# Mutating an antibody Fv against a GTP-binding protein

The target is a GTP-binding protein from the Terrabacteria group, possibly a single domain of it.

Target sequence: SMQYTFTTAIDRQLFYQFIMRLPDSVLRLKGFVTFRDLPEVTYEFQYAMGLPEYGIIDKEVPLTIVIIGESLDTNRLRNQLDMIQFT

Starting Fv, numbered sequentially along each chain: VH: QVQLVESGGGVVQPGRSLRLSCAASGFTFSDYFMHWVRQTTGKGLEWVAIIDKDGDLQYYADSVKGRLTISRDNSKNTLYLQMNSLRVEDTALYYCARHSYNPETNINGIDIWGQGTMVTVSS VL: DIQMTQSPSTLSASVGDRVTITCRASQSIDDLLAWYQQKPGKAPNLLIYKASNLQSGVPSRFSGSGSGTEFTLTISSLQPDDFATYYCQQHYSPTTFGQGTRVEIK

This is the structural model for those sequences.
């Protein structure tokens, strides 16, 4: 597994692109993100079996996602997440 | 010695296509995020697109979304911009640009630019 | 869309002057701002990243400050090599440049 913590709100469309293009080695993804188009709302995001789900939570939490899978290319995933972070 | 060299620009009619290339040398191309940025005398610098190190993610300015496509071939040290359905407002000098990002050193910015290739879209 | 507005658009100055250029964002961009210098016929050069960090090889007379919505680039004592156009760039969502500030010799 790996985890990644965002230091700020992120772009919604770029994050959705990342989710929809996750490699087959990723089995699950879960965590918390805030989007730049609605920065006052924190989303609890989950991905399993190719199906993303999310809900809204009403508390301040670290913006951390955890990615769980088999033979993860963590450097490649980190490179994608870094682009989401600074774009 | 670090160098980015763009090619493929030219004069085309609206609605036509062009493909720009950018040859990288003097650094490990696959270690860097890459941009296309364009410039006109009227609008100055305008960001066009970014691609991640492995080519898995791309992001575009709204003005070019659906018409321009950024891609890379790390085995050839080359960045591409496929430009379809060109409009007069796409007329610009197009720069290939290298983005350095390292949260440990705080670097975050476009540190190497090419000299640009000119694209003119006119009837 | 985050709009970046630079002020002034054109600035006339003499060698030795202290020059200040401002860049204002239409919404908070934290410190995710870079400054570039461009001379005629040349590509831009990175000066400042993350609002206040000086790029390697850039003279110490250049400095940057600010966070949130207002940022400044300062040249403490203008040199002949500094007559150029300066651009700010945000990379908070997704990325945009300011319209540029041309620094001209007086």
């Amino acid at each position: 597994s790996m985890q990644y913590t965002f230091t700020t709100a992120i772009d919604r469309q770029l994050f959705y692109q990342f989710i929809m293009r996750l490699p087959d080695s990723v089995l699950r993804l879960k965590g918390f993100v805030t989007f730049r188009d609605l920065p006052e709302v924190t989303y609890e995001f989950q991905y399993a079996m190719g199906l993303p789900e999310y809900g809204i939570i009403d508390k301040e939490v670290p913006l951390t996602i955890v990615i769980i899978g088999e033979s993860l290319d963590t450097n490649r995933l980190r490179n994608q997440l870094d682009m989401i972070q600074f774009t | 010695q670090v160098q980015l060299v763009e090619s493929g620009g030219g004069v085309v009619q609206p609605g036509r296509s062009l493909r720009l290339s950018c040859a990288a040398s003097g650094f490990t191309f696959s270690d860097y995020f890459m941009h296309w940025v364009r410039q006109t005398t009227g609008k100055g610098l305008e960001w066009v697109a970014i691609i991640d190190k492995d080519g898995d993610l791309q992001y575009y300015a709204d003005s070019v979304k659906g018409r321009l496509t950024i891609s890379r071939d790390n085995s050839k040290n080359t960045l591409y911009l496929q430009m379809n359905s060109l409009r007069v407002e796409d007329t610009a000098l197009y720069y290939c640009a290298r983005h350095s990002y390292n949260p440990e050193t705080n670097i975050n910015g476009i540190d190497i630019w090419g000299q640009g290739t000119m694209v003119t879209v006119s009837s | 869309d985050i709009q970046m507005t630079q002020s002034p658009s054109t600035l006339s100055a003499s060698v030795g002057d202290r020059v200040t250029i401002t860049c204002r964002a239409s919404q908070s961009i934290d410190d995710l701002l870079a400054w570039y210098q461009q001379k005629p016929g040349k590509a831009p050069n990175l000066l400042i990243y993350k609002a206040s960090n000086l790029q390697s090889g850039v003279p110490s007379r250049f400095s940057g400050s600010g966070s949130g919505t207002e940022f400044t680039l300062t040249i403490s004592s203008l040199q002949p090599d500094d007559f150029a156009t300066y651009y700010c760039q945000q990379h908070y969502s997704p990325t945009t440049f300011g319209q540029g500030t041309r620094v001209e010799i007086k």

Nothing here has been assayed, and all structures and effects on binding are a model's predictions.

## Mutant 1

VH Asp54Phe + VH Gln58Glu + VL Ser93Leu is predicted to bind better than the starting Fv. In CDR-H2, VH Asp54 rests against target Arg76 alone, whereas the phenylalanine covers Asn75, Arg76 and Asn79 along a target helix. In CDR-L3, VL Ser93 only grazes the target, while the leucine packs against target Thr87.

There are costs, as VH Glu58 loses the glutamine's hydrogen bonds to target Gln17 and Arg21, although VH Asp52 and the backbone of VH Lys53 gain bonds to target Asn79. The added packing plausibly outweighs the losses, but no mutation can be credited alone. All three are carried forward in the working design.

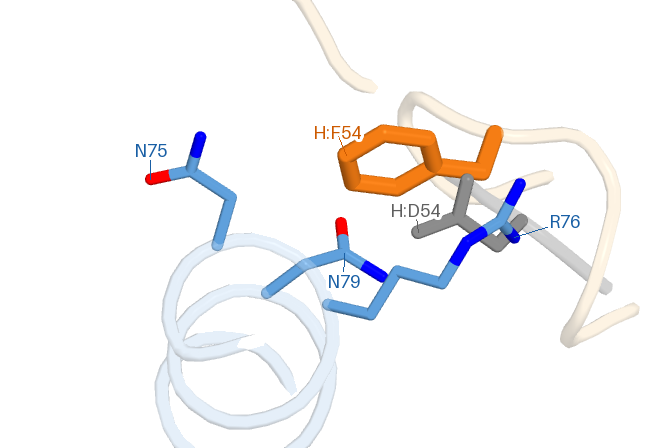
VH Asp54Phe beside target Asn75, Arg76 and Asn79, with the old side chain in gray, the new one in orange and target residues in blue. These views use one predicted model apiece and draw its polar contacts as dashes; the text follows the consensus of the predictions, so the two can differ.

## Mutant 2

VH Ile50Val + VH Asp56Ser + VH Tyr101Arg is predicted to bind far worse than the working design, which stays as it is. The model cannot place this mutant reliably, so only the old contacts offer clues. VH Ile50 touches target Met83 and Phe86, VH Asp56 forms a salt bridge with target Arg76, and VH Tyr101 in CDR-H3 lies against target Asp82, Gln85 and Phe86. Losing a methyl group, a negative charge and an aromatic ring could weaken all three sites at once.

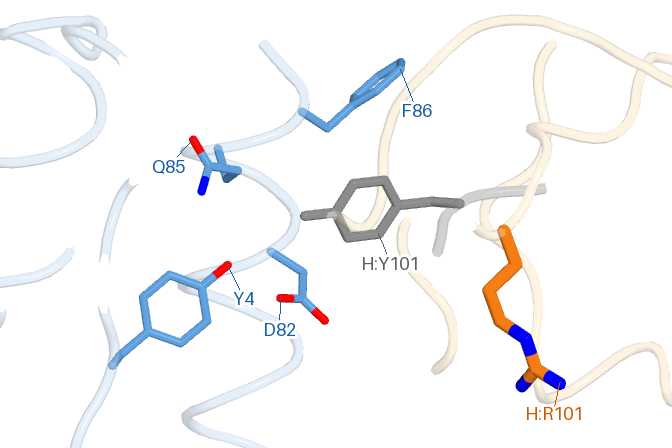
VH Tyr101Arg with target Tyr4, Asp82, Gln85 and Phe86.

## Mutant 3

With VH Phe54Lys + VH Tyr101Pro, predicted binding is far worse, and both mutations are dropped. No dependable pose emerges. Lysine would put a positive charge where VH Phe54 meets target Arg76, inviting repulsion. Proline removes the VH Tyr101 ring from target Asp82 and Phe86 and may also distort CDR-H3.

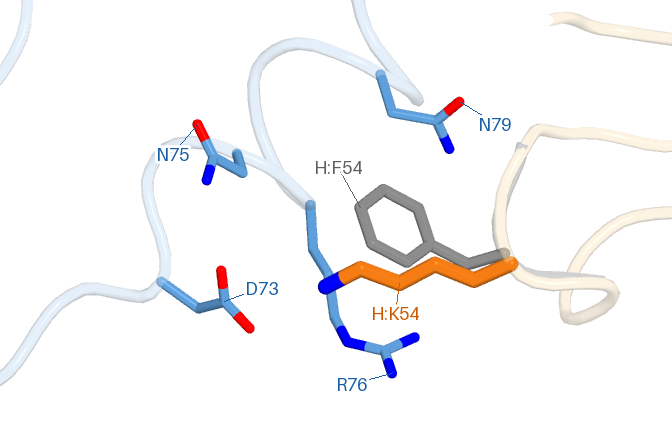
VH Phe54Lys laid onto the working design's pose, with target Asp73, Asn75, Arg76 and Asn79.

## Mutant 4

VH Phe54Asp + VH Ile107Asn + VH Asn108Pro is expected to bind far worse and is set aside. The restored VH Asp54 touches target Arg76 and hydrogen-bonds to Asn79, but does not reach Asn75. VH position 107 has no stable contact in either form. VH Asn108 hydrogen-bonds to the backbone of target Phe86; proline, which cannot donate such a bond, rests on target Thr87 instead. The pose shifts, and the loss of this CDR-H3 anchor is one plausible cause of the decline.

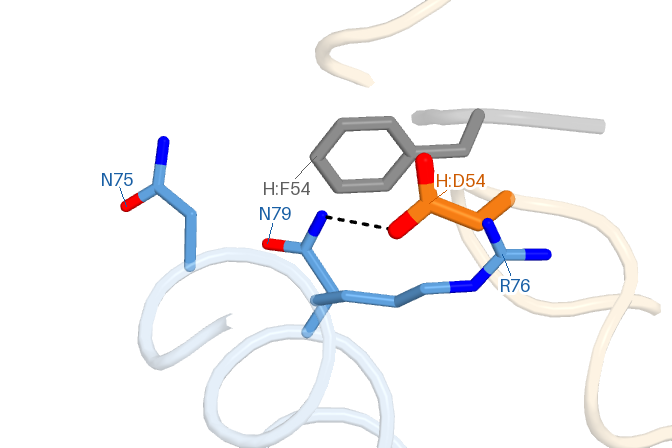
VH Phe54Asp with target Asn75, Arg76 and Asn79.

## Mutant 5

VH Phe54Glu + VL Ala51Val + VL His91Arg leaves predicted binding about the same, so the working design is retained. The pose shifts, and VH Glu54 keeps only the contact with target Arg76. VL position 51 in CDR-L2 has no lasting target contact, and VL position 91 only brushes target Phe86 and Thr87 before and after. A ring at VH position 54 thus appears dispensable, perhaps because a long acidic side chain near the arginine makes up for lost packing, though no salt bridge is modelled for it.

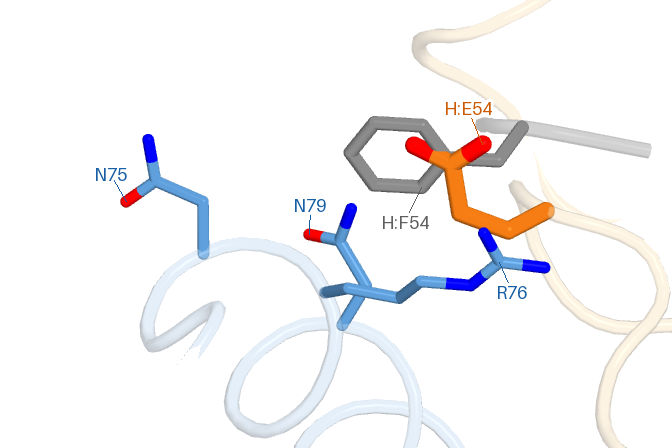
VH Phe54Glu with target Asn75, Arg76 and Asn79.

## Mutant 6

For VH Asp56Asn + VL Leu32Thr + VL Leu93Ile, the model predicts far worse binding, and none of the three is kept. The complex is too uncertain to show new contacts. Asparagine preserves the size of VH Asp56 but lacks the charge that pairs with target Arg76. Both VL leucines pack against target Thr87 in the working design, so replacing them with beta-branched residues may loosen that contact too.

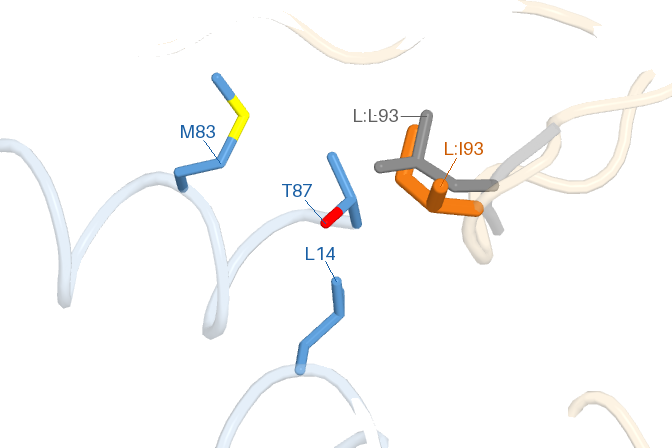
VL Leu93Ile with target Leu14, Met83 and Thr87.

## Mutant 7

VH Asp52Lys + VH Tyr59His + VL Leu32Ala is predicted to bind far worse and is discarded. Without a credible pose, the explanation rests on what is removed. VH Asp52, which hydrogen-bonds to target Asn79, becomes longer and oppositely charged. Histidine may not match the reach of VH Tyr59, which touches target Leu14 and Met83 and bonds to Gln17. VL Ala32 in CDR-L1 is probably too short to meet target Thr87.

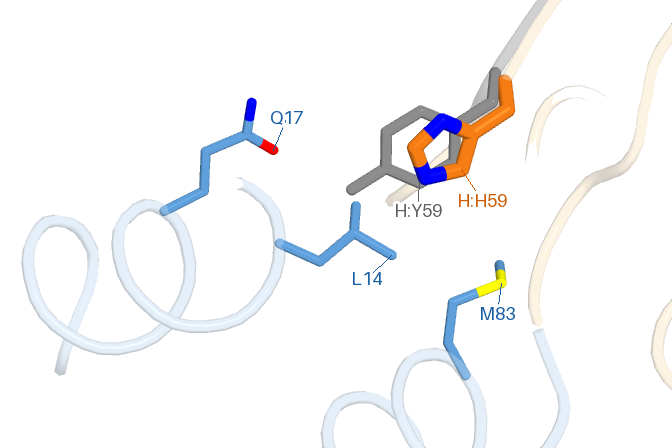
VH Tyr59His laid onto the working design's pose, with target Leu14, Gln17 and Met83.

## Mutant 8

VH His99Phe + VL Tyr92His + VL Leu93Ile makes predicted binding worse, leaving the working design unchanged. The VL contacts look favorable: VL His92 adds a hydrogen bond to target Arg36, and VL Ile93 adds a backbone bond to target Thr87, each retaining its packing. In CDR-H3, however, VH Phe99 meets target Thr87 where the histidine meets Phe86. As the pose shifts, VH Phe33 and VH Ile50 also leave target Phe86, which may cost more than the new bonds return.

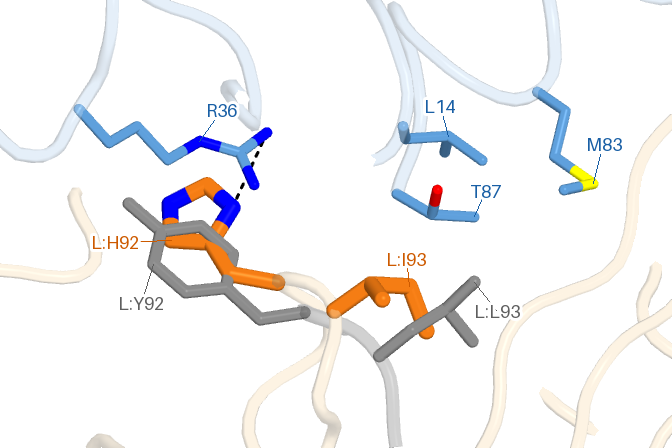
VL Leu93Ile and VL Tyr92His with target Leu14, Arg36, Met83 and Thr87.

## Mutant 9

The pair VH Asp56Leu + VH Tyr101Phe is predicted to bind worse and is not adopted. VH Leu56 lies against target Arg76 but cannot form the salt bridge, while VH Phe101 keeps the tyrosine's packing on target Asp82, Gln85 and Phe86. A new salt bridge from VH Lys53 to target Asp82 does not rescue the mutant. The lost charge pair is the more visible explanation, although the missing hydroxyl could also matter.

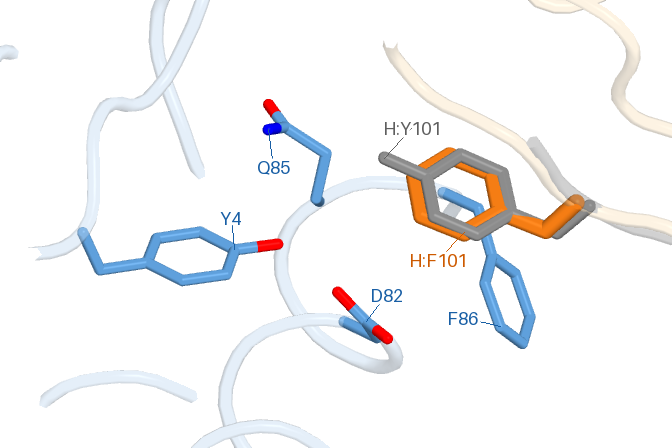
VH Tyr101Phe with target Tyr4, Asp82, Gln85 and Phe86.

## Mutant 10

After VH Asp52Val + VH Tyr59Met, computed binding is far worse, so the working design stands. The model finds no convincing arrangement for the complex. Both mutations replace hydrogen-bonding side chains with nonpolar ones, which would remove the bonds from VH Asp52 to target Asn79 and from VH Tyr59 to target Gln17. Mutant 7 alters the same two positions, so their roles remain entangled.

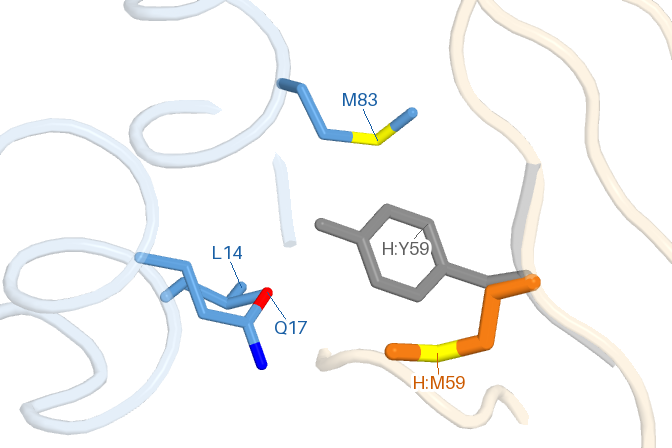
VH Tyr59Met laid onto the working design's pose, with target Leu14, Gln17 and Met83.

## Mutant 11

VH Asp56Ser + VL Tyr92Asn is expected to bind worse and goes no further. VH Ser56 trades the salt bridge with target Arg76 for a hydrogen bond to target Gln80. VL Asn92 stays against target Arg36 and adds a hydrogen bond, while VH Tyr59 loses its bond to target Gln17. Serine, asparagine and leucine at VH position 56 all accompany poorer predictions, suggesting that the charge matters, though none is tested alone.

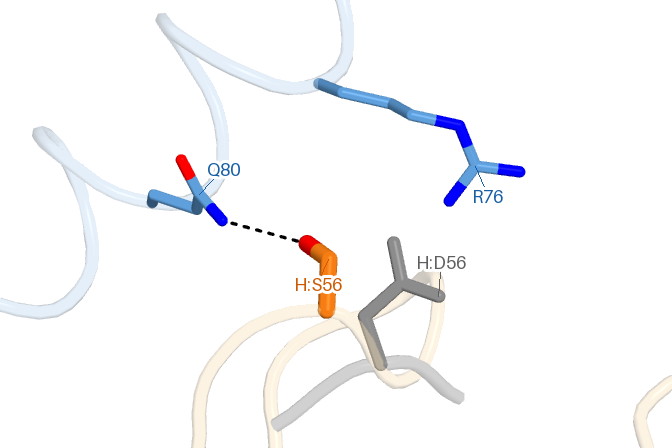
VH Asp56Ser with target Arg76 and Gln80.

## Mutant 12

VH Lys53Ala + VH Pro103Arg is predicted to bind better and becomes the working design. VH Ala53 keeps the hydrogen bond to target Asn79, which uses the binder's backbone and needs no long side chain. VH Pro103 has no stable contact, but the arginine reaches from CDR-H3 to target Arg78, Asp82 and Phe86, forming a salt bridge with Asp82.

These contacts plausibly outweigh the like charge of target Arg78 nearby. They may also compensate for VH Phe33 and VH Ile50 leaving target Phe86 as the pose shifts. The effect of removing the lysine cannot be separated out.

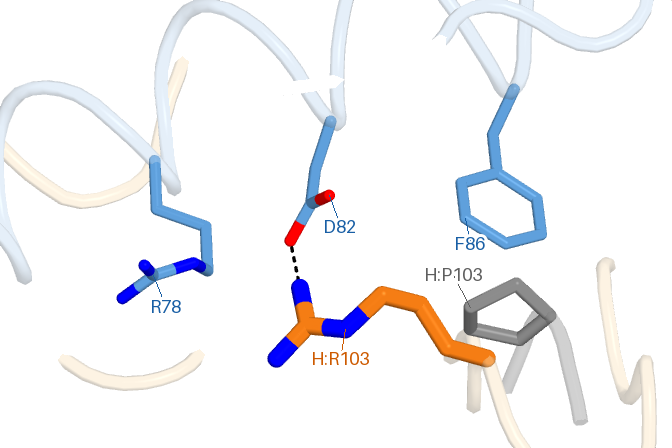
VH Pro103Arg with target Arg78, Asp82 and Phe86.

## Mutant 13

With VH Asp52Tyr + VH Tyr101His, the Fv is predicted to bind far worse than the new working design, and neither mutation is kept. VH Tyr52 adds target Gln80 to its contact with Met83, but VH Ala53 loses its bond to target Asn79 and VH Asp56 loses packing on target Arg76 and Gln80. The larger residue may be crowding CDR-H2. VH His101 still touches target Asp82 and Phe86, but lacks the hydrogen bond that the tyrosine now makes to Asp82.

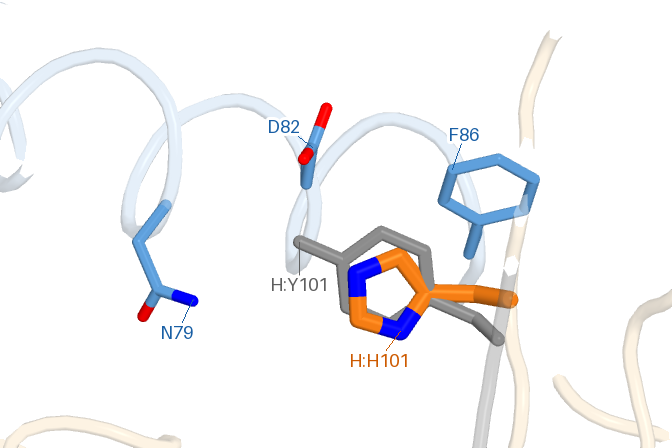
VH Tyr101His with target Asn79, Asp82 and Phe86.

## Mutant 14

VH Phe54Leu + VH Tyr101Arg + VL Tyr92Asp gives far worse predicted binding and is dropped. VH Leu54 holds target Arg76 but loses Asn79. VH Arg101 leaves target Asp82 and Phe86 to bond with Asn79, and VH Arg103 loses its salt bridge to target Asp82. Two nearby arginines may disturb each other in the loop. VL Asp92 gains a salt bridge with target Arg36, apparently too little to compensate.

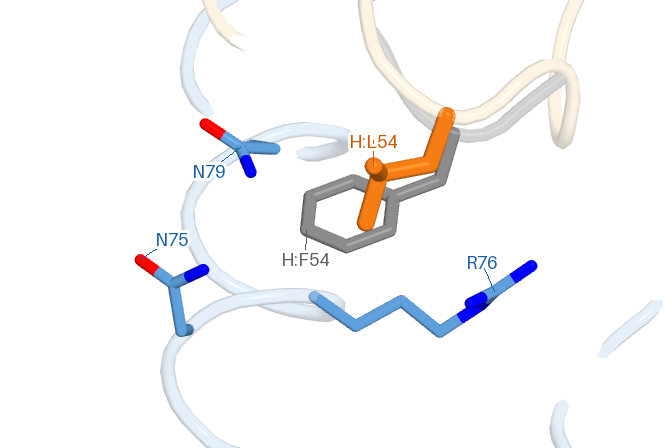
VH Phe54Leu with target Asn75, Arg76 and Asn79.

## Mutant 15

For VH Asp52Asn + VH Tyr101Phe + VL Asp30Glu, the prediction is worse binding, and the working design stays. VH Asn52 gains a hydrogen bond to target Asn79, and the longer VL Glu30 gains one to target Thr8. However, VH Phe101 keeps the ring's packing without its bond to target Asp82, VH Asp56 loses its backbone bond to target Arg21, and VH Leu57 leaves target Phe18. As in mutant 9, the tyrosine's hydroxyl may contribute, but the mixed changes do not settle the cause.

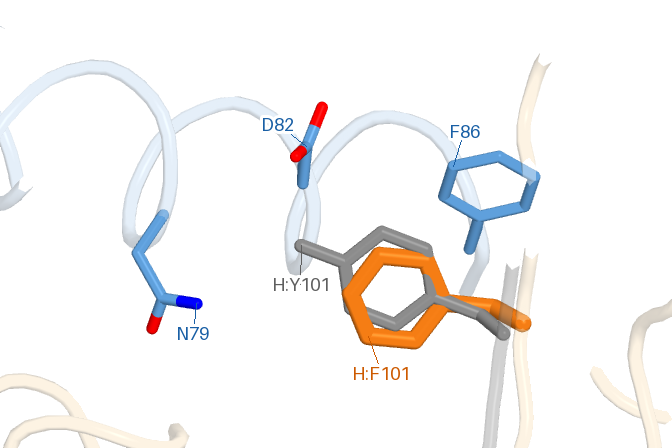
VH Tyr101Phe with target Asn79, Asp82 and Phe86.

## Mutant 16

VH Ala53Lys + VH Asn102Asp + VH Asn108Pro is predicted to bind far worse and is set aside. VH Lys53 touches target Asn79 without the backbone bond, and VH Asp102 loses an already faint contact with target Phe86. VH Pro108 gives up both the packing on target Phe86 and the bond to its backbone. Mutant 4 shares this proline and the large decline, which points toward VH Asn108 without isolating it.

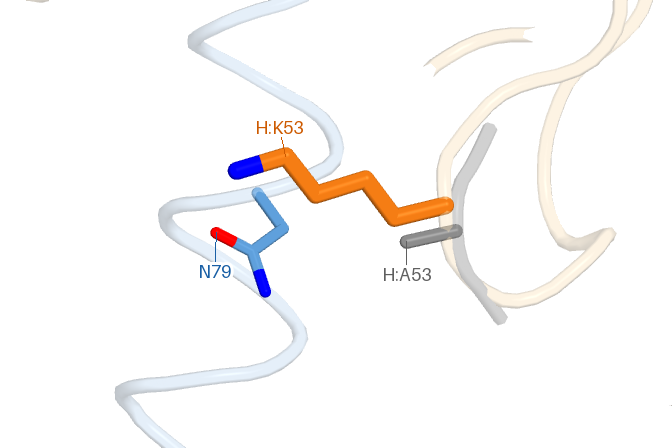
VH Ala53Lys with target Asn79.

## Mutant 17

With VH Phe33Tyr + VH Tyr59Pro, modelled binding is worse, and neither mutation is adopted. In CDR-H1, VH Tyr33 gains hydrogen bonds to the backbone of target Asn79 and Met83 but leaves Asp82. VH Pro59 touches target Leu14 and Met83, giving up the tyrosine's reach to target Asp11 and Gln13, and VH Arg103 comes off target Arg78. Lost coverage, or backbone strain from proline, may outweigh the new bonds.

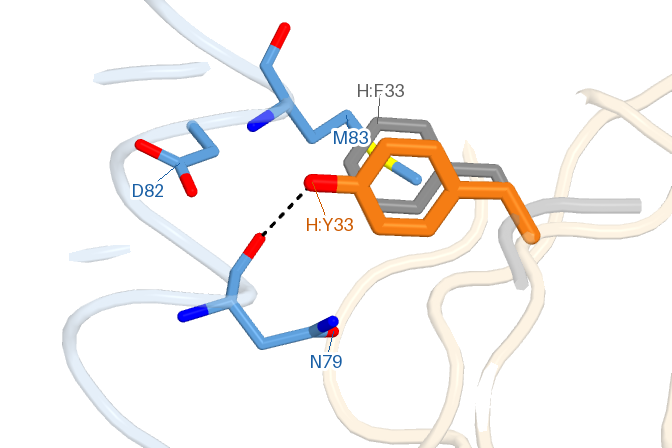
VH Phe33Tyr with target Asn79, Asp82 and Met83.

## The best design and what the target favors

Mutant 12 is the best overall and is predicted to bind far better than the starting Fv, with a confidently modelled interface. It carries VH Lys53Ala + VH Asp54Phe + VH Gln58Glu + VH Pro103Arg + VL Ser93Leu.

Final Fv: VH: QVQLVESGGGVVQPGRSLRLSCAASGFTFSDYFMHWVRQTTGKGLEWVAIIDAFGDLEYYADSVKGRLTISRDNSKNTLYLQMNSLRVEDTALYYCARHSYNRETNINGIDIWGQGTMVTVSS VL: DIQMTQSPSTLSASVGDRVTITCRASQSIDDLLAWYQQKPGKAPNLLIYKASNLQSGVPSRFSGSGSGTEFTLTISSLQPDDFATYYCQQHYLPTTFGQGTRVEIK

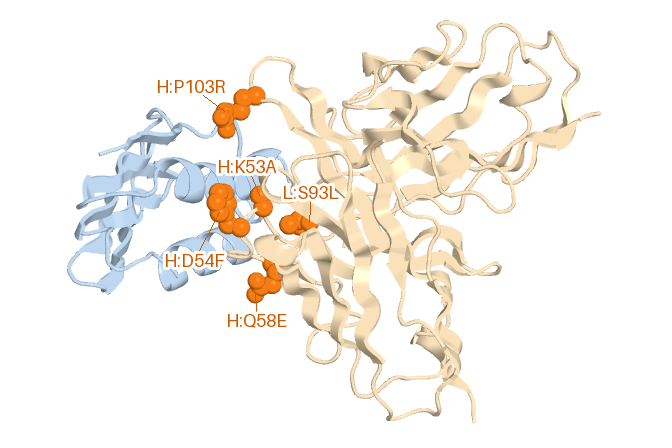
The final complex, with the target in pale blue, the binder in pale orange and side chains that differ from the start as orange spheres.

The predictions favor an interface carried by CDR-H2 and CDR-H3, with charges matched to the target's helices. Acidic VH Asp56 and VH Glu58 pair with target Arg76 and Arg21 in the final pose, and basic VH Arg103 pairs with target Asp82. Around target Asp82 and Phe86, the model prefers a ring with a hydroxyl at VH Tyr101 and a hydrogen-bond donor at VH Asn108.

Nonpolar and aromatic side chains supply the packing: VH Phe33 and VH Ile50 on target Met83, VH Leu57 and VH Tyr59 around target Leu14, VL Tyr92 on target Arg36, and VL Leu93 on target Thr87. Compact residues suit VH positions 52 and 53, while VH position 54 takes phenylalanine and appears to tolerate glutamate.

The predictions argue against neutralizing VH Asp56, replacing VH Asp52, VH Tyr59 or VH Tyr101, or putting proline at VH position 108. Extra polar bonds from VL to target Arg36 or Thr8 do not rescue mutants that disturb the VH contacts. Because every mutant combines mutations, each of these single-position preferences remains an inference.